Q: What are the starting sequences?

A: The target is a jacalin-type lectin domain-containing protein from Brassicaceae: MEMIRAGDTEWDHKGRTMISQIYISYNNLFITSIRFGYLENGTLVLSDKYGPSDGHSFRVVTLNENEYVTGLSGAQGKCGGIRNLTFHTNCGKHGPFGHDGIDASFIKIEIDPGIRDRRQFGGFFGSYRDECVSGIGLYFSPILSSQRVVEDENM

The starting design is a 64-residue minibinder: MSKKEIQIGIMIGDKAPELTSPENVKKVLDELKEELDEEDYKIWKKEYLKMAKKVYDFYKKLNQ

Backbone model:
């Protein structure tokens, strides 16, 4: 197995749960940059732009007040780099964004961690290099049995 | 102030095979077993293994 090159830059938003906006730039080959907006203490907090290159297309996902991320799908070819992305939410899908080619070097994967509660989504993480976003993922939390509704004490 | 909760990462991209390799999956499961009671561990072992295998197999095929 080939090692991942040391030149990629990583980001990690572990614990940042209130995703509100996603800014996506892409060209005919790759997702070229991504930026996130989280609502924290009632204020939209924008992340850095991950990826120094801009694509020919720019899109913004705005999540509704009751909308949360449940999963992610994307496509990747043998040469690396993320070629397209779709964000799955309880309200549907946003995307696909990016190149949607159908040749044999371009296959899709969907990640469905079973998020069914807003509190299970734990933020995005990923990596980039000069020409593209090279990886993207999400954190999720299990629903623990200790978090099940306890019997009401009739207060 | 919320306390840190158990959080599992899953990704697509160049590092996904490393993150979902059999070796890393074993590490995650061992950590979950120590932190979760048996009921929660059994549920989350099943769900995590299913997703991690899907990702691992995808990248193994892609890199052939």
């Amino acid at each position: 197995m080939e090692m991942i090159r040391a030149g990629d830059t990583e980001w990690d938003h572990k614990g940042r749960t209130m995703i509100s906006q996603i800014y996506i730039s892409y060209n005919n080959l790759f997702i070229t940059s991504i930026r996130f907006g989280y609502l924290e203490n009632g204020t939209l907090v924008l992340s850095d732009k991950y990826g120094p290159s801009d694509g020919h297309s720019f899109r913004v996902v705005t999540l509704n007040e009751n909308e949360y991320v449940t999963g992610l799908s994307g496509a990747q070819g043998k040469c690396g780099g993320i070629r397209n992305l779709t964000f799955h939410t309880n309200c549907g899908k946003h995307g696909p964004f990016g190149h949607d080619g159908i040749d044999a070097s371009f296959i899709k994967i969907e990640i469905d961690p079973g998020i069914r509660d807003r509190r299970q989504f734990g933020g995005f993480f990923g990596s980039y290099r000069d020409e593209c976003v090279s990886g993207i993922g999400l954190y999720f939390s299990p629903i623990l049995s200790s978090q099940r509704v306890v019997e009401d004490e009739n207060m | 102030m919320s306390k840190k909760e158990i959080q599992i990462g899953i990704m697509i991209g160049d590092k996904a095979p490393e993150l979902t390799s059999p070796e890393n999956v074993k590490k995650v499961l061992d950590e979950l077993k120590e932190e979760l009671d048996e009921e929660d561990y059994k549920i989350w072992k099943k769900e995590y293994l299913k997703m991690a295998k899907k990702v691992y197999d995808f990248y193994k095929k892609l890199n052939q």

All structures and changes in binding here are computed, not measured.

Q: How does the design sit?

A: Its strand pairs with a target strand, binder Ile8, Ile10 and Ile12 making backbone hydrogen bonds to target Phe140, Leu138 and Ile136. Its third helix lies alongside, over a largely hydrophobic surface. Each variant is built on the baseline, the best design so far, and compared with it.

Q: Binder Ile12 also packs among target Ile82, Ile109 and Ile111, and binder Leu19 rests on target Phe125. Tell me what I12P with L19I does to affinity.

A: It lowers predicted affinity sharply, and no reliable pose emerges. Proline lacks the amide hydrogen used in strand pairing, a plausible cause, though L19I may contribute.

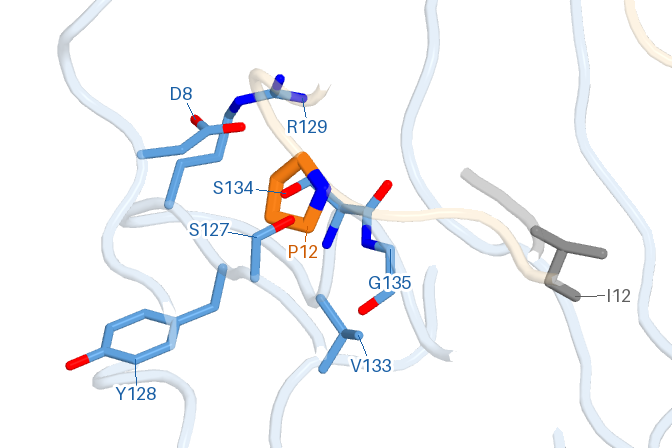
I12P laid onto the earlier pose near target Ser134 and Gly135, with the old side chain gray, the new one orange and target residues blue. Throughout, dashed lines are the polar contacts of just the one model drawn; a bond that most other predictions lack is treated as absent in the text.

Q: Binder Lys15 touches target Ile4 and forms a salt bridge with target Glu10. Does K15F help or hurt?

A: It hurts badly in the prediction, leaving the binder's placement uncertain. Phenylalanine cannot supply the positive charge that Glu10 probably favors.

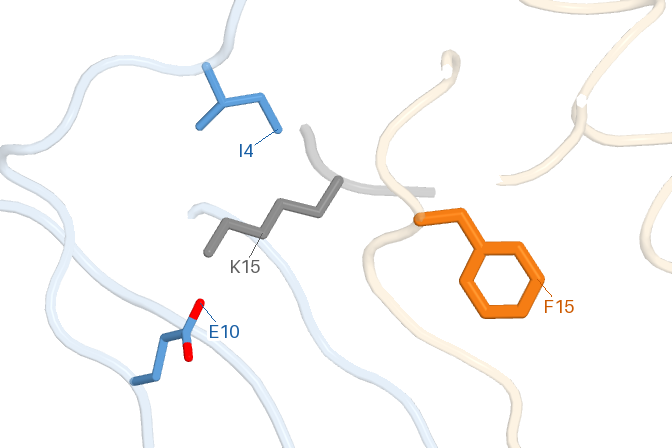
K15F laid onto the earlier pose, beside target Ile4 and Glu10.

Q: On the third helix, Trp44 covers target Phe140 through Pro142, Met51 touches target Pro113 and Phe140, and Leu62 meets target Ile107. How would W44L, M51F and L62Y together change engagement?

A: They greatly weaken modelled engagement, with no dependable pose. Shrinking one side chain while enlarging the others may spoil the helix's fit, but their effects cannot be separated.

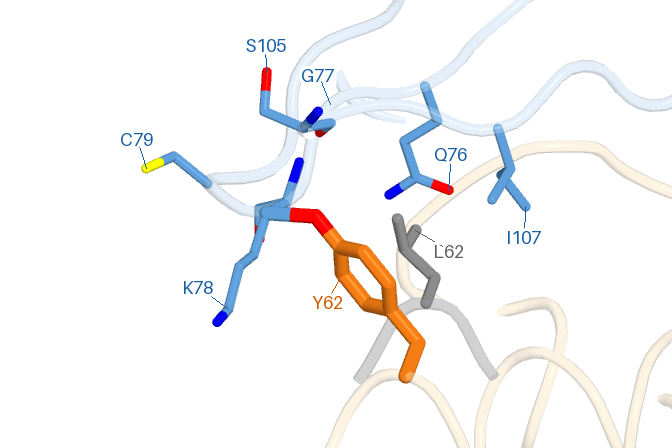
L62Y with target Gln76, Lys78 and Ile107.

Q: Binder Asp40 hydrogen-bonds to target Ser145. Is the interaction likely to be reinforced by D40W plus K15M, at the lysine facing target Glu10?

A: No, likely severely undermined, and the pose is unresolved. Both substitutions remove charged side chains. Methionine, like phenylalanine, cannot form the salt bridge, although the bulky tryptophan could also matter.

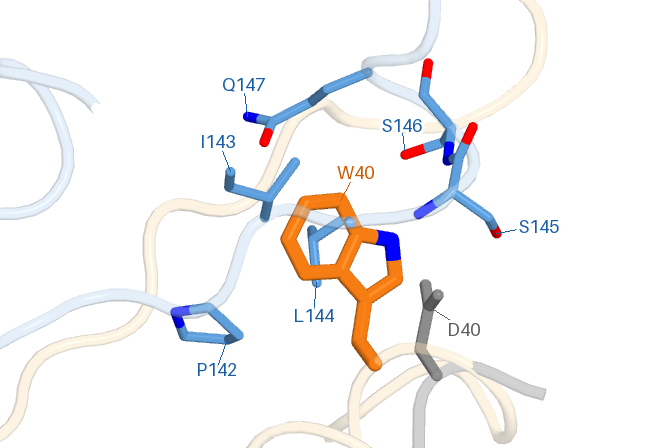
D40W laid onto the earlier pose, near target Leu144 and Ser145.

Q: Binder Ile8 lies against target Phe140, while the terminal Gln64 has no steady partner. What do I8W and Q64W do to affinity?

A: They lower predicted affinity substantially. Trp8 keeps its strand pairing and reaches target Pro142, and Trp64 meets target Lys78, but binder Asp14 loses its backbone bond to target Ser134. The added bulk may disturb the seating.

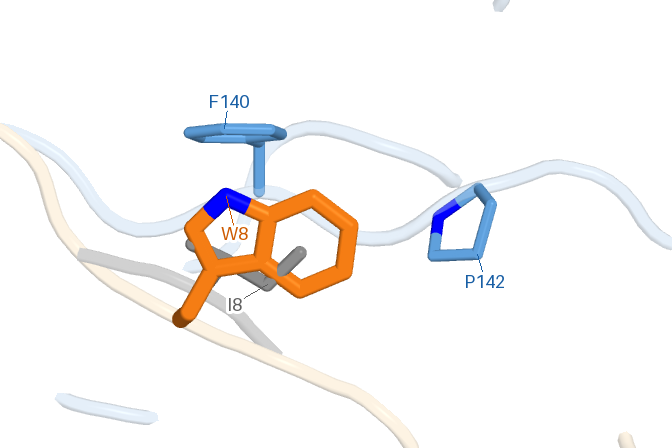
I8W beside target Phe140 and Pro142.

Q: Binder Ile10 packs against target Ile111 and Phe140, Ile12 sits among the target's isoleucines, and Tyr59 hydrogen-bonds to target Gln76. Do I10V, I12V and Y59L help or hurt?

A: They are predicted to hurt heavily, and no convincing pose remains. Valines may underfill the hydrophobic surface, and leucine lacks tyrosine's hydroxyl.

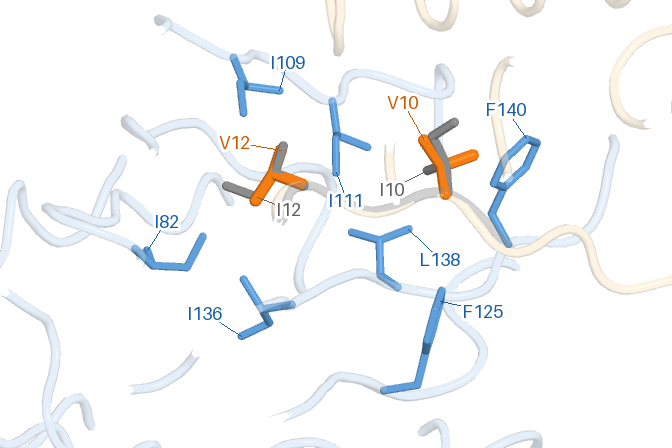
I12V and I10V among target Ile82, Ile109, Ile111 and Phe140.

Q: Binder Asp14, just past the strand, hydrogen-bonds to target Gln76 and bridges to target Arg129, but lies near target Asp8. How would D14S change engagement?

A: It strengthens modelled engagement and joins the baseline. Ser14 keeps the backbone bond to target Ser134 and hydrogen-bonds to target Ser127. Relief from repulsion by Asp8 may outweigh the lost salt bridge in this setting.

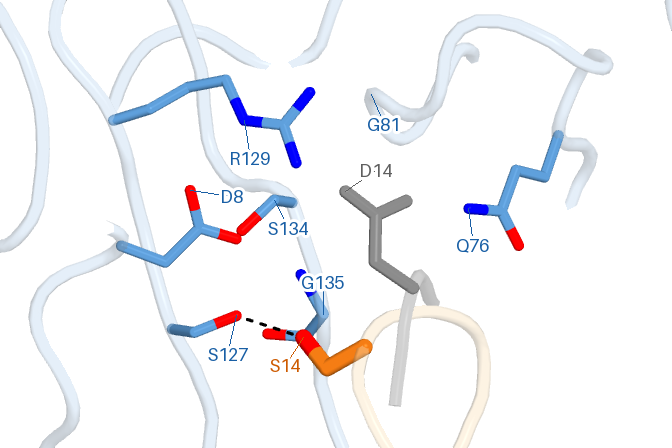
D14S with target Asp8, Ser127, Arg129 and Ser134.

Q: Binder Ile8 contacts target Phe140, Asp40 bonds to target Ser145, and Leu62 now rests on target Gly77 and Lys78. Are I8S, D40S and L62R likely to reinforce the interaction?

A: No, they likely undermine it badly. Arg62 bonds to the target backbone at Gln76 and Gly77, but Ser40 has no lasting contact. Ser8 still meets Phe140, presumably with too little hydrophobic surface.

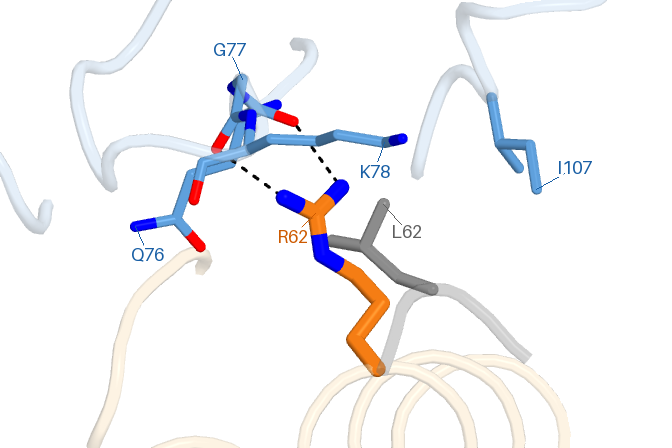
L62R near target Gln76, Gly77 and Lys78.

Q: Tell me what L62I alone, at that contact with target Gly77 and Lys78, does to affinity.

A: It leaves predicted affinity about unchanged, so leucine stays. Ile62 only grazes target Gln76, suggesting that leucine's particular packing contributes little.

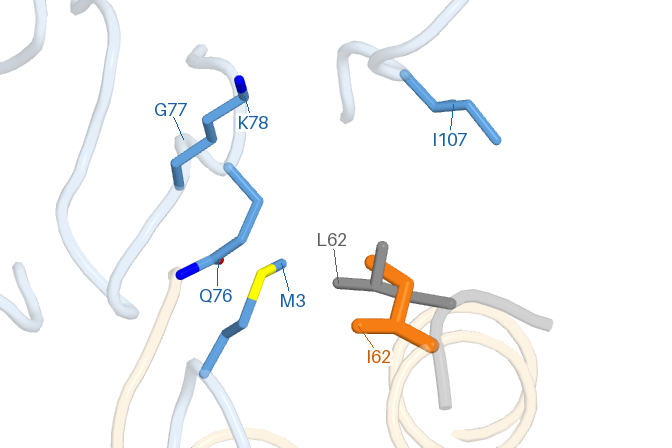
L62I with target Gln76, Gly77 and Lys78.

Q: Binder Met51 lies on target Pro113 and Phe140, and Asn63 just brushes target Met3. Do M51L and N63H help or hurt?

A: They help in the prediction, and both enter the baseline. Leu51 keeps the Phe140 contact, and His63 settles against Met3. A less flexible hydrophobic side chain or the ring's added packing could be responsible.

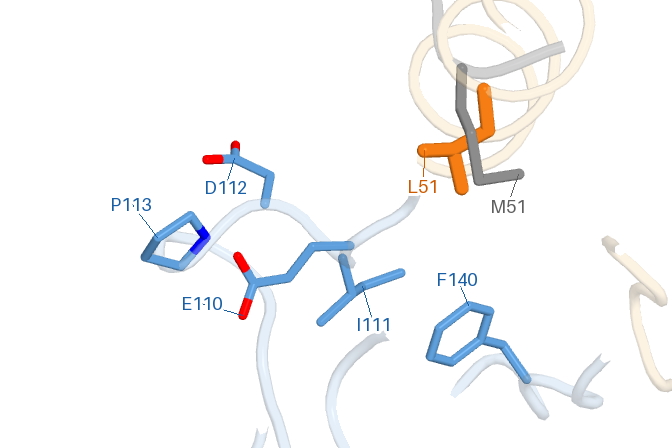
M51L near target Ile111, Pro113 and Phe140.

Q: Binder Leu19 touches target Phe125, and Leu36 target Pro142 and Leu144. Binder Glu47 bonds to the backbone of target Asp112 despite their like charges. How would L19F, L36V and E47Y change engagement?

A: They weaken it greatly in the prediction. Phe19 stays on Phe125, Val36 loses Pro142, and Tyr47 trades the hydrogen bond for packing on target Pro113. Those losses may outweigh any relief from repulsion.

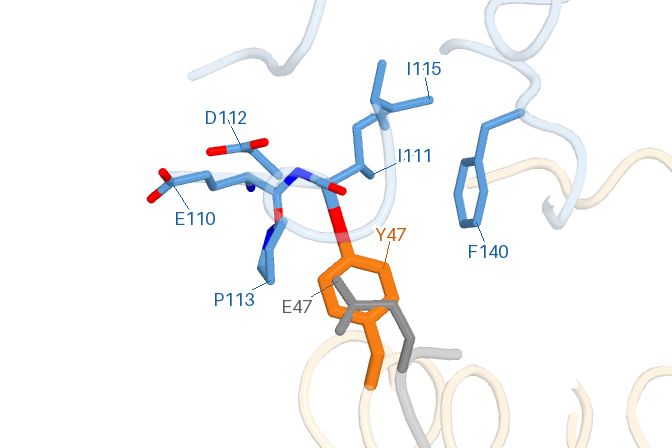
E47Y near target Asp112 and Pro113.

Q: Binder Phe58 lies across target Ser105, Phe106 and Ile107. Is F58S likely to reinforce the interaction?

A: No, it likely leaves it much as is, and is not adopted. Ser58 scarcely reaches target Ile107 and Ile109, so the ring seems dispensable despite its contacts.

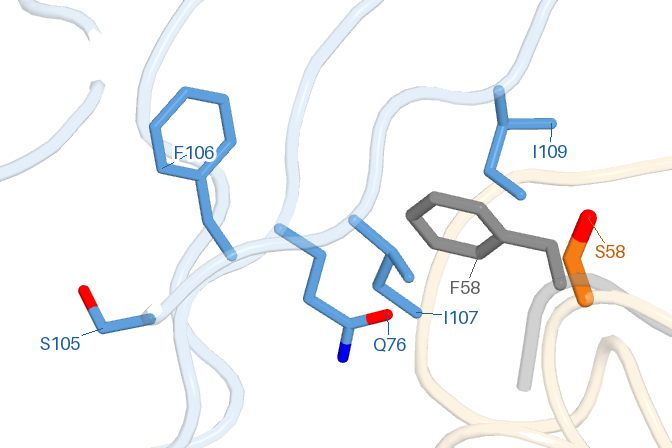
F58S with target Phe106, Ile107 and Ile109.

Q: Binder Lys54 hydrogen-bonds to the backbone of target Lys108. What does K54W do to affinity?

A: It lowers predicted affinity steeply. Trp54 packs along target Ile109 through Ile111, but the binder shifts, and its Gly13 and Tyr59 lose their bonds to target Gln76. The large ring probably pushes it out of position.

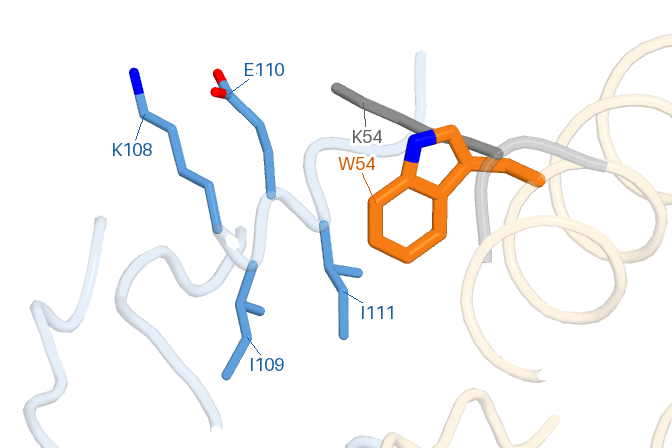
K54W beside target Lys108, Ile109, Glu110 and Ile111.

Q: Binder Ile12 now touches target Ser73, Ile82 and Ile107, and Glu47 still bonds to target Asp112. Do I12F and E47T help or hurt?

A: They are predicted to hurt a great deal. Phe12 keeps its strand pairing but lies toward target Ile109 through Ile111, while Thr47 meets target Pro113. Binder Tyr59 and Asp40 lose their hydrogen bonds, perhaps because the ring fits poorly.

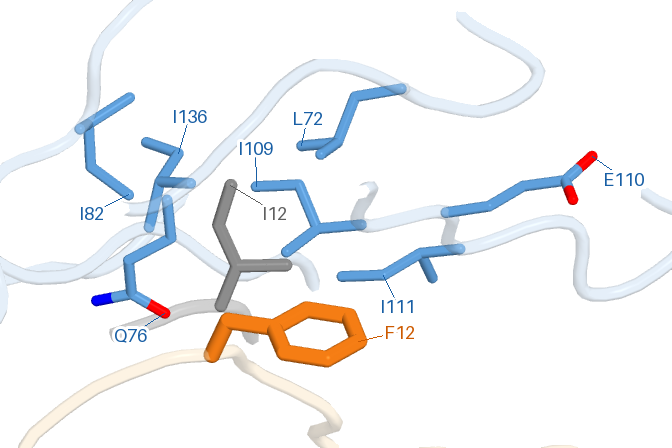
I12F among target Ile82, Ile109, Ile111 and Ile136.

Q: How would I12L, L19I and F58M change engagement, given that these binder positions currently touch target Ile82, Phe125 and Ile107, respectively?

A: They weaken modelled engagement. Leu12 loses Ile82 and meets target Ile109, Ile111 and Ile136, Ile19 keeps Phe125, and Met58 touches Ile109. Isoleucine's branching may suit the strand better, though nothing isolates that effect.

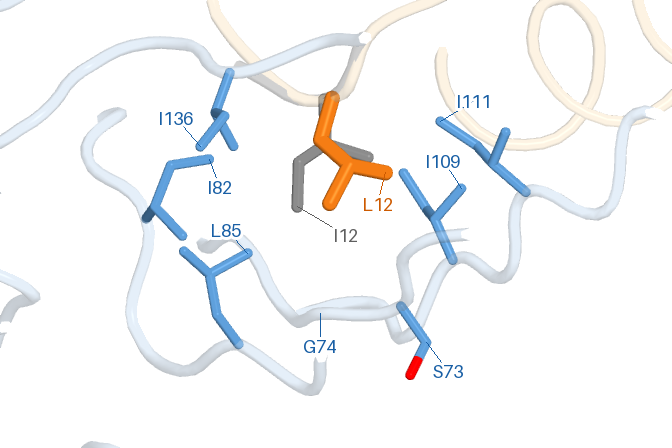
I12L among target Ile82, Ile109, Ile111 and Ile136.

Q: Next to binder Ile12 and its contact with target Ile82, Gly13 bonds through its backbone to target Gln76. Binder Ile43 has no steady partner. Are I12V, G13V and I43V likely to reinforce the interaction?

A: No, they likely undermine it severely. The pose moves, Val12 touches only target Ile111, and Val43 remains unengaged. Val13 presses on target Ser134 and Gly135, where there may be no room for a side chain, and the bonds to Gln76 disappear.

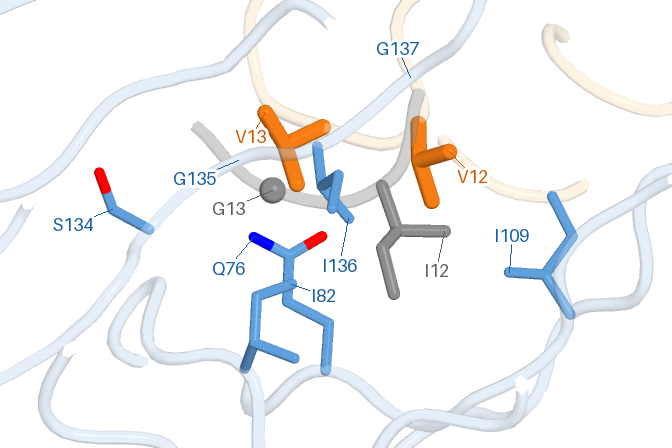
I12V and G13V near target Gln76, Ser134, Gly135 and Ile136.

Q: Binder Ile6 rests on target Pro142, and Phe58 on target Ser105 through Ile107. Tell me what I6Q with F58Q does to affinity.

A: It lowers predicted affinity markedly. Gln6 hardly reaches Pro142, while Gln58 lies against target Ile107 and Ile109. Since serine is tolerated at 58, the lost packing at 6 is suspect, though glutamine might also suit those isoleucines poorly.

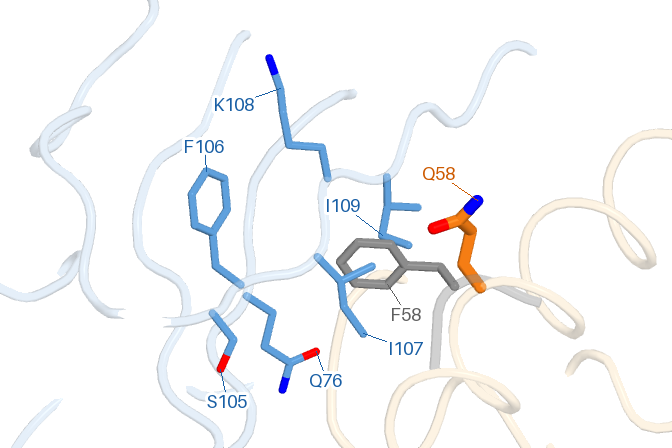
F58Q near target Ile107, Lys108 and Ile109.

Q: Binder Ser14 holds a backbone bond to target Ser134, Glu47 sits by target Asp112, and Phe58 covers target Ser105 through Ile107. Do S14D, E47R and F58S help or hurt?

A: They help in the prediction, and all are kept. Asp14 regains target Gln76 and Arg129, still near Asp8, and Ser58 makes only glancing contact. Arg47 removes a like-charge pairing and bonds to the backbone of target Gly114. That is a plausible source of the gain, since F58S alone is neutral and serine earlier outperformed aspartate at 14, but it is not isolated.

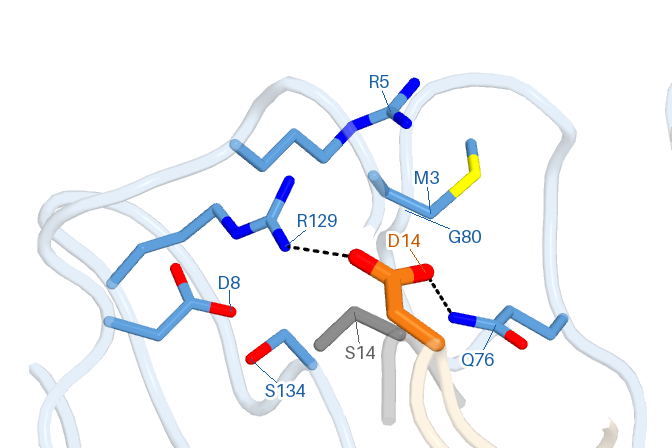
S14D with target Met3, Asp8, Gln76 and Arg129.

Q: Which design is best overall?

A: That one, carrying E47R, M51L, F58S and N63H, with position 14 back to aspartate. It is predicted to bind far better than the start, with a confidently modelled interface: MSKKEIQIGIMIGDKAPELTSPENVKKVLDELKEELDEEDYKIWKKRYLKLAKKVYDSYKKLHQ

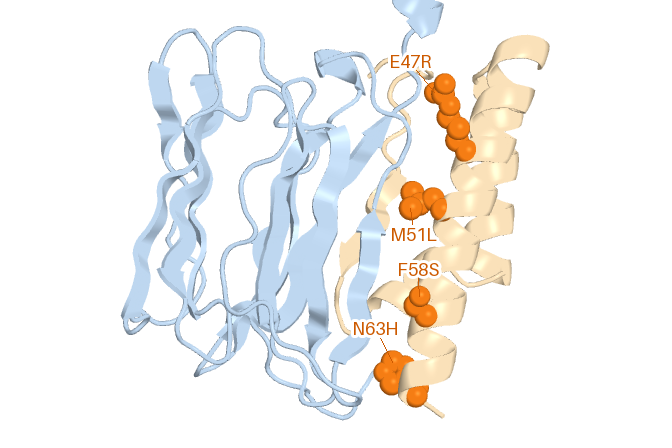
The final complex, with the target pale blue, the binder pale orange and side chains differing from the start as orange spheres.

Q: What does this target want from a binder?

A: The predictions favor a strand paired along target Ile136 through Phe140, with isoleucines at binder positions 8, 10 and 12 and glycine at 13. Around it, they favor hydrophobic cover from binder Ile6, Trp44 and Leu51 over target Phe140 and Pro142, and Leu19 on target Phe125. Much of that evidence comes from combined substitutions.

Among polar contacts, they favor binder Lys15 facing target Glu10, Tyr59 bonding to target Gln76, and Arg47 near target Gly114. Position 14 accepts serine or aspartate depending on context, 58 can be small, and 62 takes leucine or isoleucine.

They disfavor losing the charge at 15, placing tryptophan at 54, and combinations that reshape the strand's side chains. Added bulk can gain local contacts yet lower predicted binding when the surrounding hydrogen bonds give way.